Side-chain swaps in a minibinder against D-alanyl carrier protein 1

The target was D-alanyl carrier protein 1 from Lactiplantibacillus plantarum.

Target sequence: MTMDDTKATVLSILADLTGEDVSSNMDVNLFDEGILDSMGSVQLLLELQNQLGIEVPVSEFQRSEWDTPAKIVAKVENLQ

Starting binder sequence: SPSSEAEVEEIIAELRRERPAIVAALALFESAEEARRFIYELNEGGDISPRIIEALAYEAERNAEERRRRENQ

Predicted structure:
């Protein structure tokens, strides 16, 4: 899977979960702006694992590393 | 305790009906401590009560034990 395909998939998952097209603001803080909450975050991580085959590093999880679309894309690309 | 286990089973049954994704995500965890740490970190300032977090942690531990048992057969 190419990096462009990965980014598109992450943004599609985010759009489906949040109801917002976050591609226009890749640096928005999803939690501070109320775009993503705790339950949505769990669903996001599960969808990333299921659709992209990554292993979420739950034992060292820090929400601040996942709190913008840009960070999520970068994290997923690194975990592939 | 027996009342604590019954309460956990009730909470998990309700979550499985209402929010099945969170119950499915318990497969991410290998222990109650790992689940608790993850969910509290994710839920900073959030709406998930400590009672529900502890039920999820308990269920995650049970699921991890069952996975380990199956792997050893």
């Amino acid at each position: 899977m190419t990096m462009d395909d990965t980014k598109a998939t992450v943004l599609s998952i985010l759009a489906d979960l949040t109801g917002e097209d976050v591609s226009s603001n890749m640096d928005v803080n999803l939690f501070d702006e109320g775009i993503l909450d705790s339950m949505g975050s769990v669903q996001l991580l599960l969808e990333l694992q299921n659709q992209l085959g990554i292993e979420v590093p739950v034992s060292e999880f820090q929400r601040s590393e996942w709190d913008t679309p840009a960070k999520i894309v970068a994290k997923v690309e690194n975990l592939q | 305790s027996p009342s604590s286990e019954a309460e956990v089973e009730e909470i998990i049954a309700e979550l499985r009906r209402e929010r099945p994704a969170i119950v499915a995500a318990l497969a991410l965890f290998e222990s109650a401590e790992e689940a608790r740490r993850f969910i509290y970190e994710l839920n900073e300032g959030g709406d998930i009560s400590p009672r529900i977090i502890e039920a999820l942690a308990y269920e995650a531990e049970r699921n991890a034990e069952e996975r380990r048992r199956r792997e050893n057969q």

All structures and binding outcomes here were predicted by computer, and none was measured experimentally.

1. Swapping binder Ala21 to Ile and Ile48 to Phe was predicted to be damaging. In helix 2, Ile21 reached beyond target Gln43 to Met39 and Leu46, but loop residue Phe48 lost target Ser38, and binder Arg19 left target Met39. The extra bulk may have disturbed the surrounding fit.

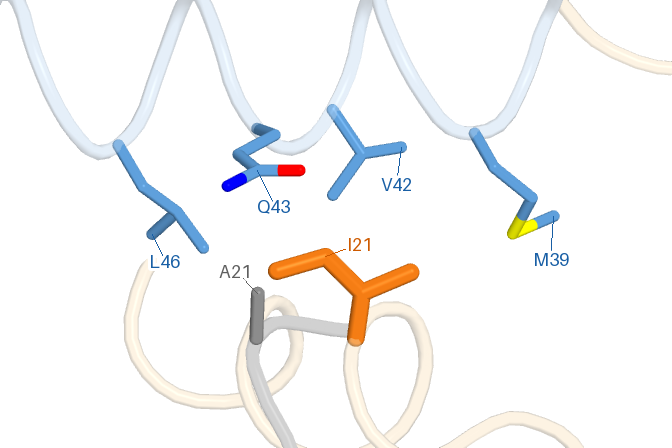
Ala21 to Ile near target Met39, Val42, Gln43 and Leu46, with the old side chain gray, the new one orange and target residues blue. The close-ups each come from a single predicted structure, whose polar contacts are dashed; the description keeps to bonds found in a majority of the models.

2. Changing binder Ser49 to Pro, Ala60 to Val and Asn72 to Gln was predicted to be tolerated. These loop and helix 4 positions had no lasting target contact before or after, which probably explained the indifference. The starting design was retained.

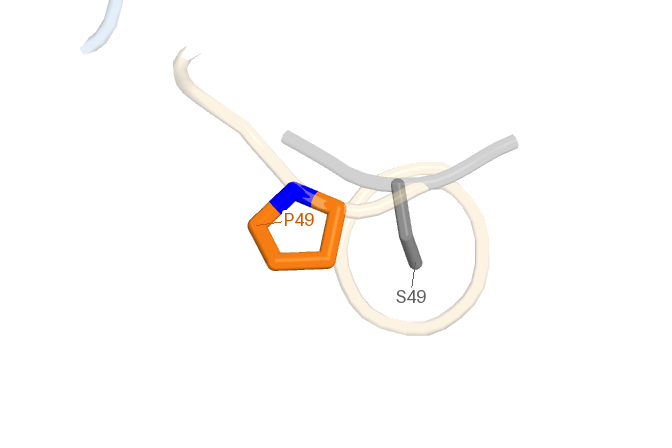
Ser49 to Pro, with no target residue near enough to draw.

3. With binder Asn43 to Leu and Ile48 to Gln, the variant was expected to be a much weaker binder. In this loop, Asn43 had hydrogen-bonded to target Ser38, while Ile48 lay against target Ser38 and Met39. The variant could not be placed reliably, perhaps because it gave up both a hydrogen-bonding side chain and a hydrophobic one.

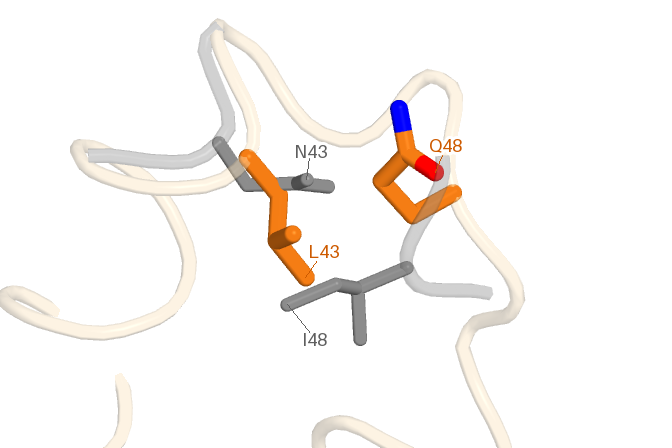
Asn43 to Leu and Ile48 to Gln, with the old binder overlaid on the new pose and no target residue nearby.

4. Binder Glu41 to Asp and Leu42 to Val, both in helix 3, were together predicted to be damaging. The shorter Asp41 kept the hydrogen bond to the backbone of target Arg63 but no longer reached Phe61 or Gln62. The new valine kept its backbone hydrogen bonds while trading packing against target Val42 and Arg63 for Ser38.

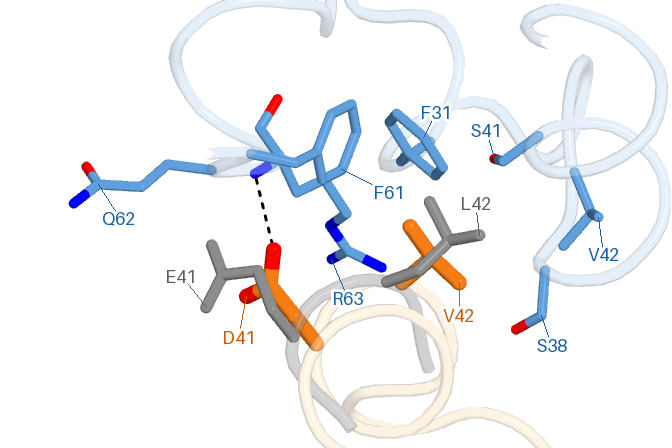
Glu41 to Asp and Leu42 to Val near target Ser38, Val42, Phe61, Gln62 and Arg63.

5. A weaker binder was expected from Arg37 to Leu, Leu42 to Gly and Glu44 to Thr. The original binder residues had hydrogen-bonded to target Ser59, Ser38 and Arg63. No dependable pose emerged, so the cause was uncertain, though glycine removed a side chain that had rested against target Ser41, Val42 and Phe61.

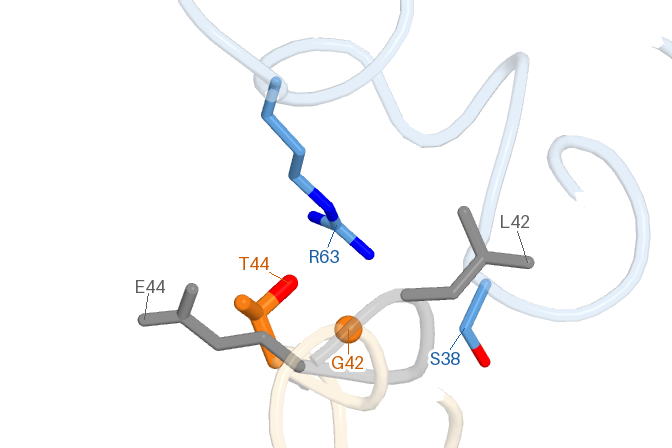
Leu42 to Gly and Glu44 to Thr near target Ser38 and Arg63, with the old binder overlaid.

6. Pairing binder Glu41 to Asp with Glu44 to Ala was predicted to be damaging. Both glutamates had engaged target Arg63, and the new contacts were too uncertain to read. Asp41 was shared with variant 4, making the shortened side chain a suspect.

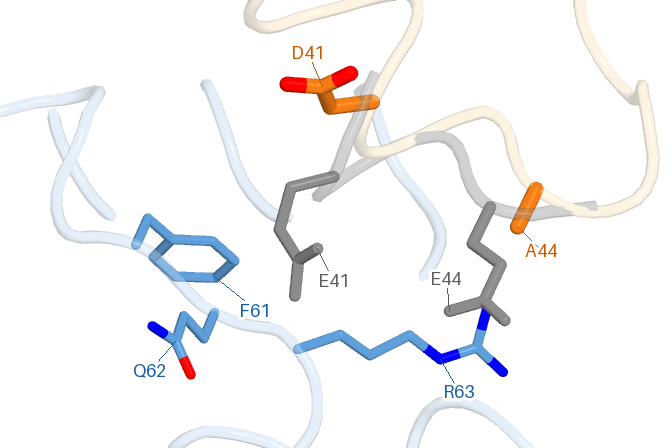
Glu41 to Asp and Glu44 to Ala near target Phe61, Gln62 and Arg63.

7. Binder Ile22 to Met, Arg37 to Thr and Leu42 to Trp were predicted to be tolerated, and were not kept. The binder shifted, with Trp42 against target Phe31, Ser38, Phe61 and Arg63 but without the earlier backbone hydrogen bonds. Met22 retained only target Met39, and Thr37 lost target Ser59. Aromatic packing may have offset these losses.

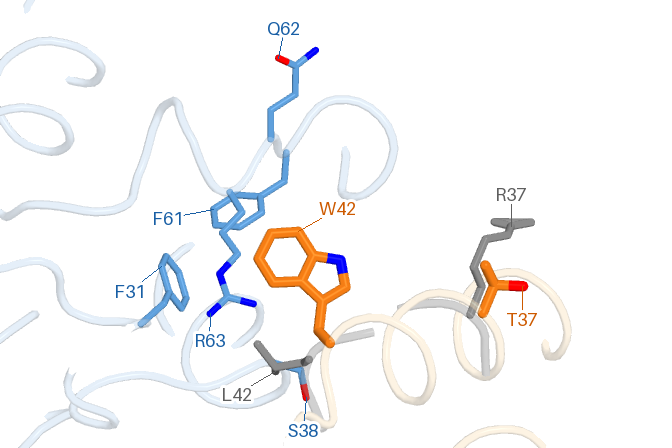
Leu42 to Trp and Arg37 to Thr near target Phe31, Ser38, Phe61 and Arg63, with the old binder overlaid.

8. Swapping binder Ala21 to Tyr and Leu42 to Glu was predicted to be severely damaging. The old residues had touched target Gln43 and the surface around Phe61, respectively, but the variant had no trustworthy placement. Burying a charge on that partly hydrophobic surface could have been costly, as could tyrosine's bulk.

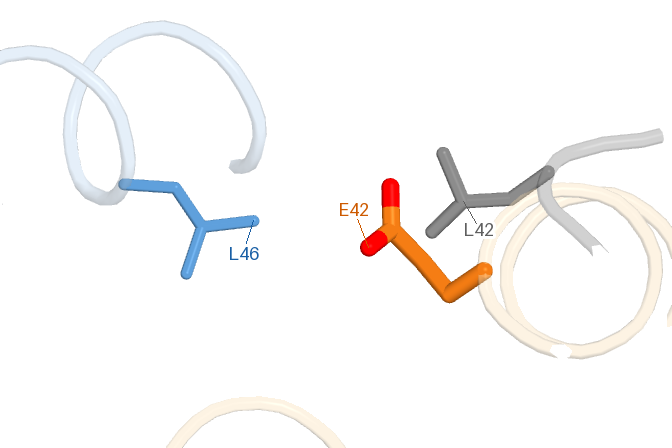
Leu42 to Glu with target Leu46, the old binder overlaid on the new pose.

9. The variant carrying binder Ile22 to Val and Leu42 to Val was expected to be a much stronger binder, and became the best design so far. Val22 kept target Met39 but lost target Val42, while binder Val42 settled against target Phe31, Ser38, Ser41 and Phe61. Binder Asp47 also gained a hydrogen bond to the backbone of target Ser38. Variant 4 had included the same swap at position 42, so the contrast pointed to its partners: Val22 helping here, Asp41 hurting there, or both.

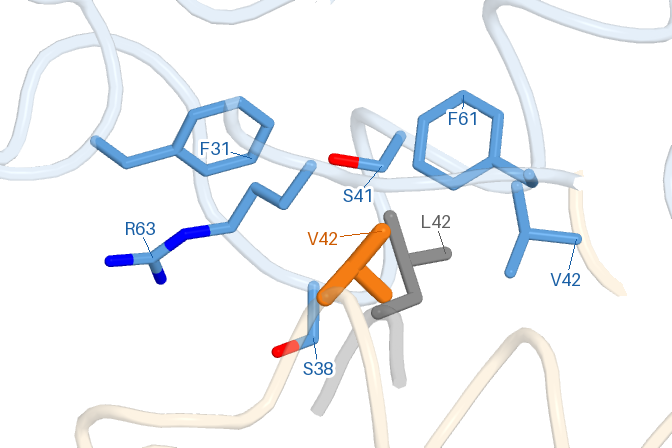
Leu42 to Val among target Phe31, Ser38, Ser41, Val42, Phe61 and Arg63.

10. Binder Glu10 to Ala and Ala21 to Gly left predicted binding about unchanged, and were set aside. Position 10, in helix 1, made no steady target contact. Gly21 only grazed target Gln43, where alanine had packed, suggesting that this methyl group contributed little.

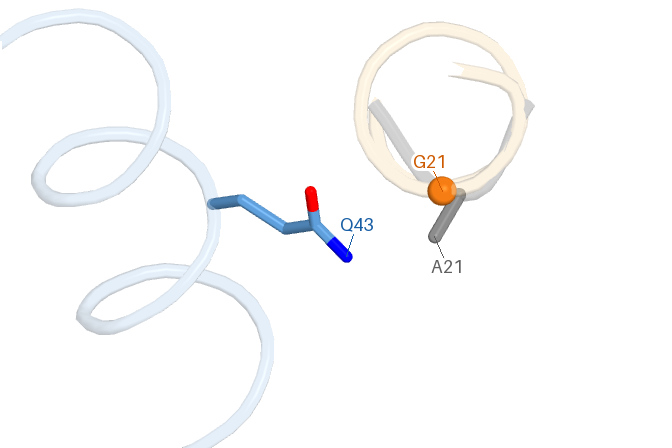
Ala21 to Gly near target Gln43, with the old binder overlaid.

11. Changing binder Ala25 to His and Ile39 to Trp was predicted to be tolerated. His25 kept target Leu46 but lost Val42, whereas Trp39 kept target Val42 and added Met39. Losses along helix 2 may have balanced the wider reach from helix 3. Neither swap was kept.

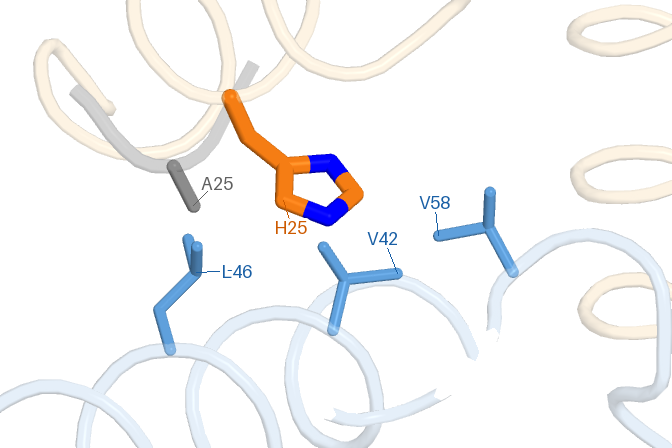
Ala25 to His near target Val42, Leu46 and Val58.

12. Together, binder Ala24 to Arg, Ala27 to Arg and Glu61 to Gly were predicted to be advantageous, and were carried forward. Position 24 still only brushed target Leu46, and the other two had no steady contact. Binder Val22 gained packing against target Val42, but the swapped residues' own contacts did not explain the improvement.

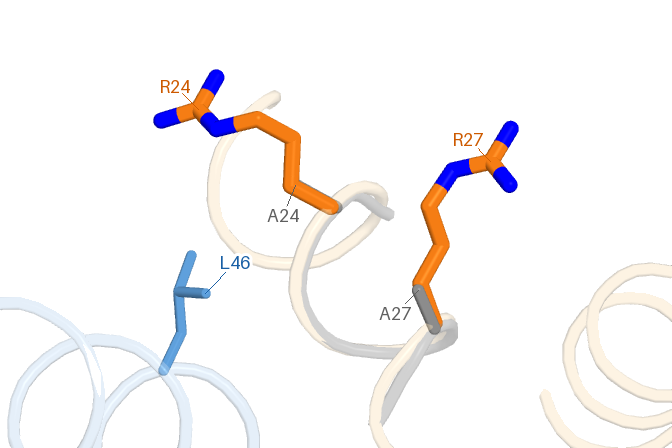
Ala24 to Arg and Ala27 to Arg with target Leu46.

13. Binder Ala21 to Gly with Asn43 to Ala was expected to give a weaker binder. Gly21 loosened contact with target Gln43, and Ala43 held target Ser38 only through a backbone hydrogen bond. Since Gly21 had been tolerated in variant 10, albeit in an earlier background, losing the asparagine side chain seemed the likelier cause.

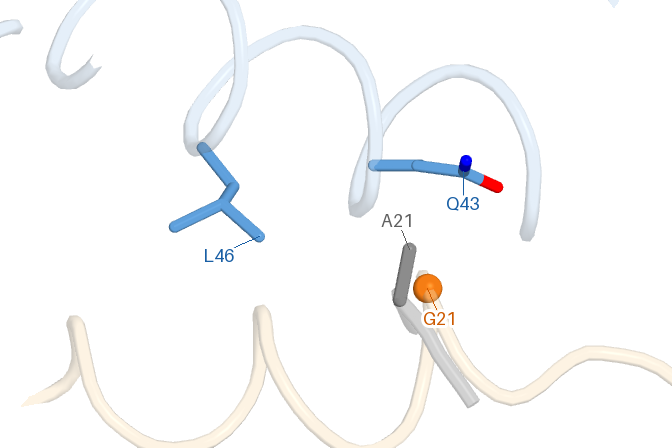
Ala21 to Gly near target Gln43 and Leu46.

14. The binder swaps Leu26 to Val, Leu28 to Phe and Asp47 to Tyr were predicted to be highly damaging. The pose changed, with Phe28 leaving hydrophobic target Leu45 and Leu46 for Asn50, and Tyr47 losing the hydrogen bonds to target Ser38. Position 26 remained marginal, so the other two swaps were more plausible causes.

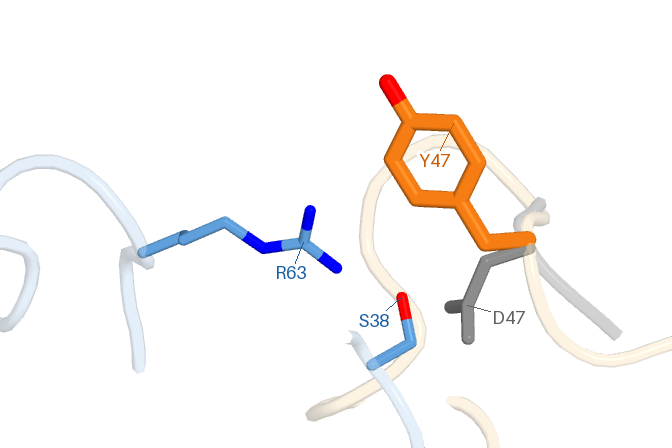
Asp47 to Tyr near target Ser38 and Arg63, with the old binder overlaid.

15. With binder Glu41 to Asp and Glu44 to Gln, weaker binding was expected. As the binder moved, Asp41 left target Phe61, Gln62 and Arg63 for Move-adjacent Val58. Neutral Gln44 could not preserve the salt bridge to target Arg63, so neither position still held that arginine.

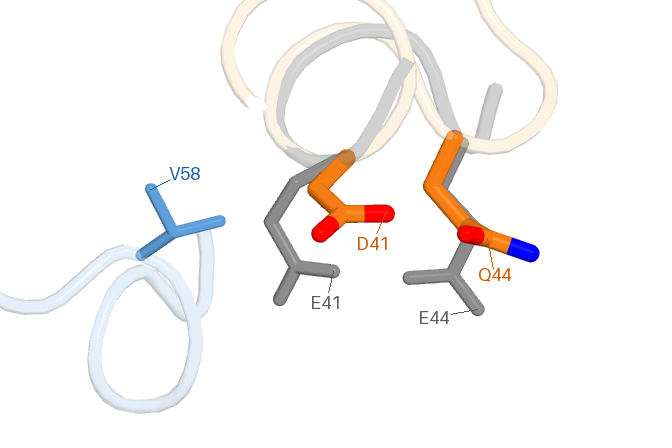
Glu41 to Asp and Glu44 to Gln with target Val58 and the old binder overlaid.

16. Swapping binder Val8 to Ala and Ile39 to Phe was predicted to be advantageous, giving a new best design so far. Position 8 lay outside the interface, while Phe39 touched target Val42 as isoleucine had. Binder Phe29 now met that valine too. Aromatic rings may have covered it better, although neither swap was tested alone.

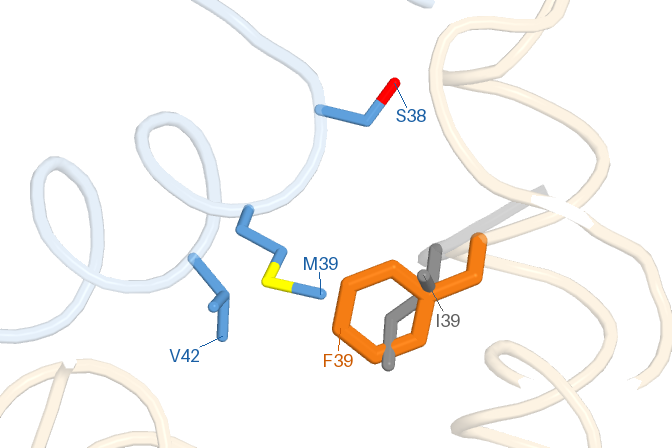
Ile39 to Phe near target Ser38, Met39 and Val42.

17. Binder Arg19 to Thr and Glu44 to Asp were predicted to be tolerated, but were not adopted. Thr19 lost target Met39 and the salt bridge to Asp37, while Asp44 touched target Arg63 without a salt bridge. Both of these loop charge pairs therefore appeared dispensable here.

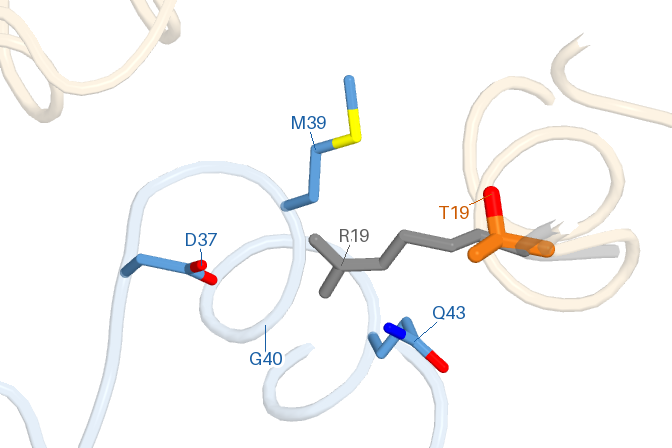
Arg19 to Thr near target Asp37, Met39, Gly40 and Gln43.

18. Binder Leu15 to Val, Glu34 to Thr and Asp47 to Asn were expected to yield a slightly weaker binder. The shorter Val15 scarcely reached target Met39, while Thr34 kept target Val58 and Ser59. Asn47 removed a negative charge near target Asp37 but lost the hydrogen bonds to Ser38, possibly cancelling that relief.

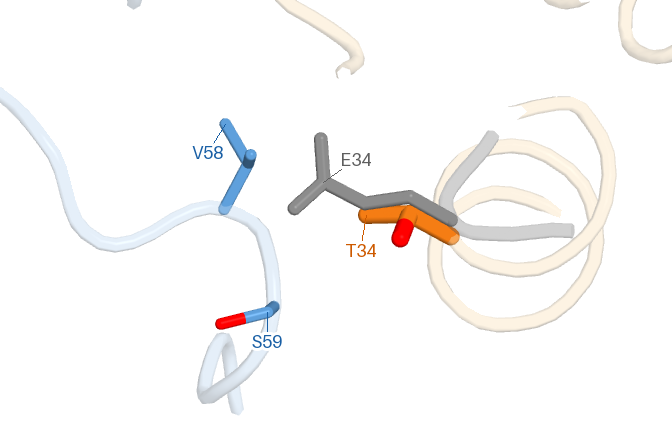
Glu34 to Thr beside target Val58 and Ser59.

19. Combining binder Leu28 to Lys with Glu34 to Thr was predicted to be severely damaging. In a shifted pose, Lys28 hydrogen-bonded to target Asn50 instead of lying against Leu45, Leu46 and Gln49, and Thr34 lost contact. Variant 18 had carried Thr34 at little cost, so placing a charge opposite the target's leucines was the likelier problem.

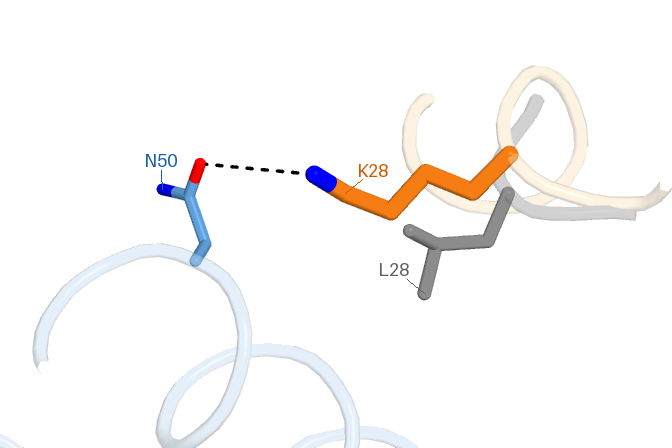
Leu28 to Lys near target Asn50, with the old binder overlaid.

The best design overall was variant 16, expected to be a much stronger binder than the start. It carried Val8 to Ala, Ile22 to Val, Ala24 to Arg, Ala27 to Arg, Ile39 to Phe, Leu42 to Val and Glu61 to Gly.

Final binder sequence: SPSSEAEAEEIIAELRRERPAVVRALRLFESAEEARRFFYEVNEGGDISPRIIEALAYEAGRNAEERRRRENQ

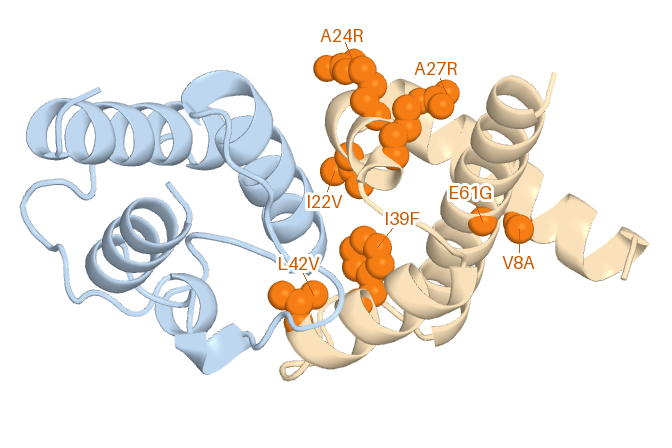
The final complex, with the target pale blue, the binder pale orange and side chains differing from the start as orange spheres.

The predictions favored a hydrophobic binder face over target Met39, Val42, Leu45, Leu46 and Phe61. The binder supplied leucines at 15 and 28, compact valines at 22 and 42, isoleucine at 48, and aromatic rings at 29, 38 and 39. At the polar edge, they favored the binder's long Glu41 reaching the backbone of target Arg63, and its Asn43 and Asp47 hydrogen-bonding to target Ser38.

They disfavored variants with a charge at binder position 28 or 42, glycine at 42, aspartate at 41, bulky residues at 21, or replacements for Asn43, Asp47 or Ile48. Because swaps always came in groups, each of these single-position preferences remained an inference.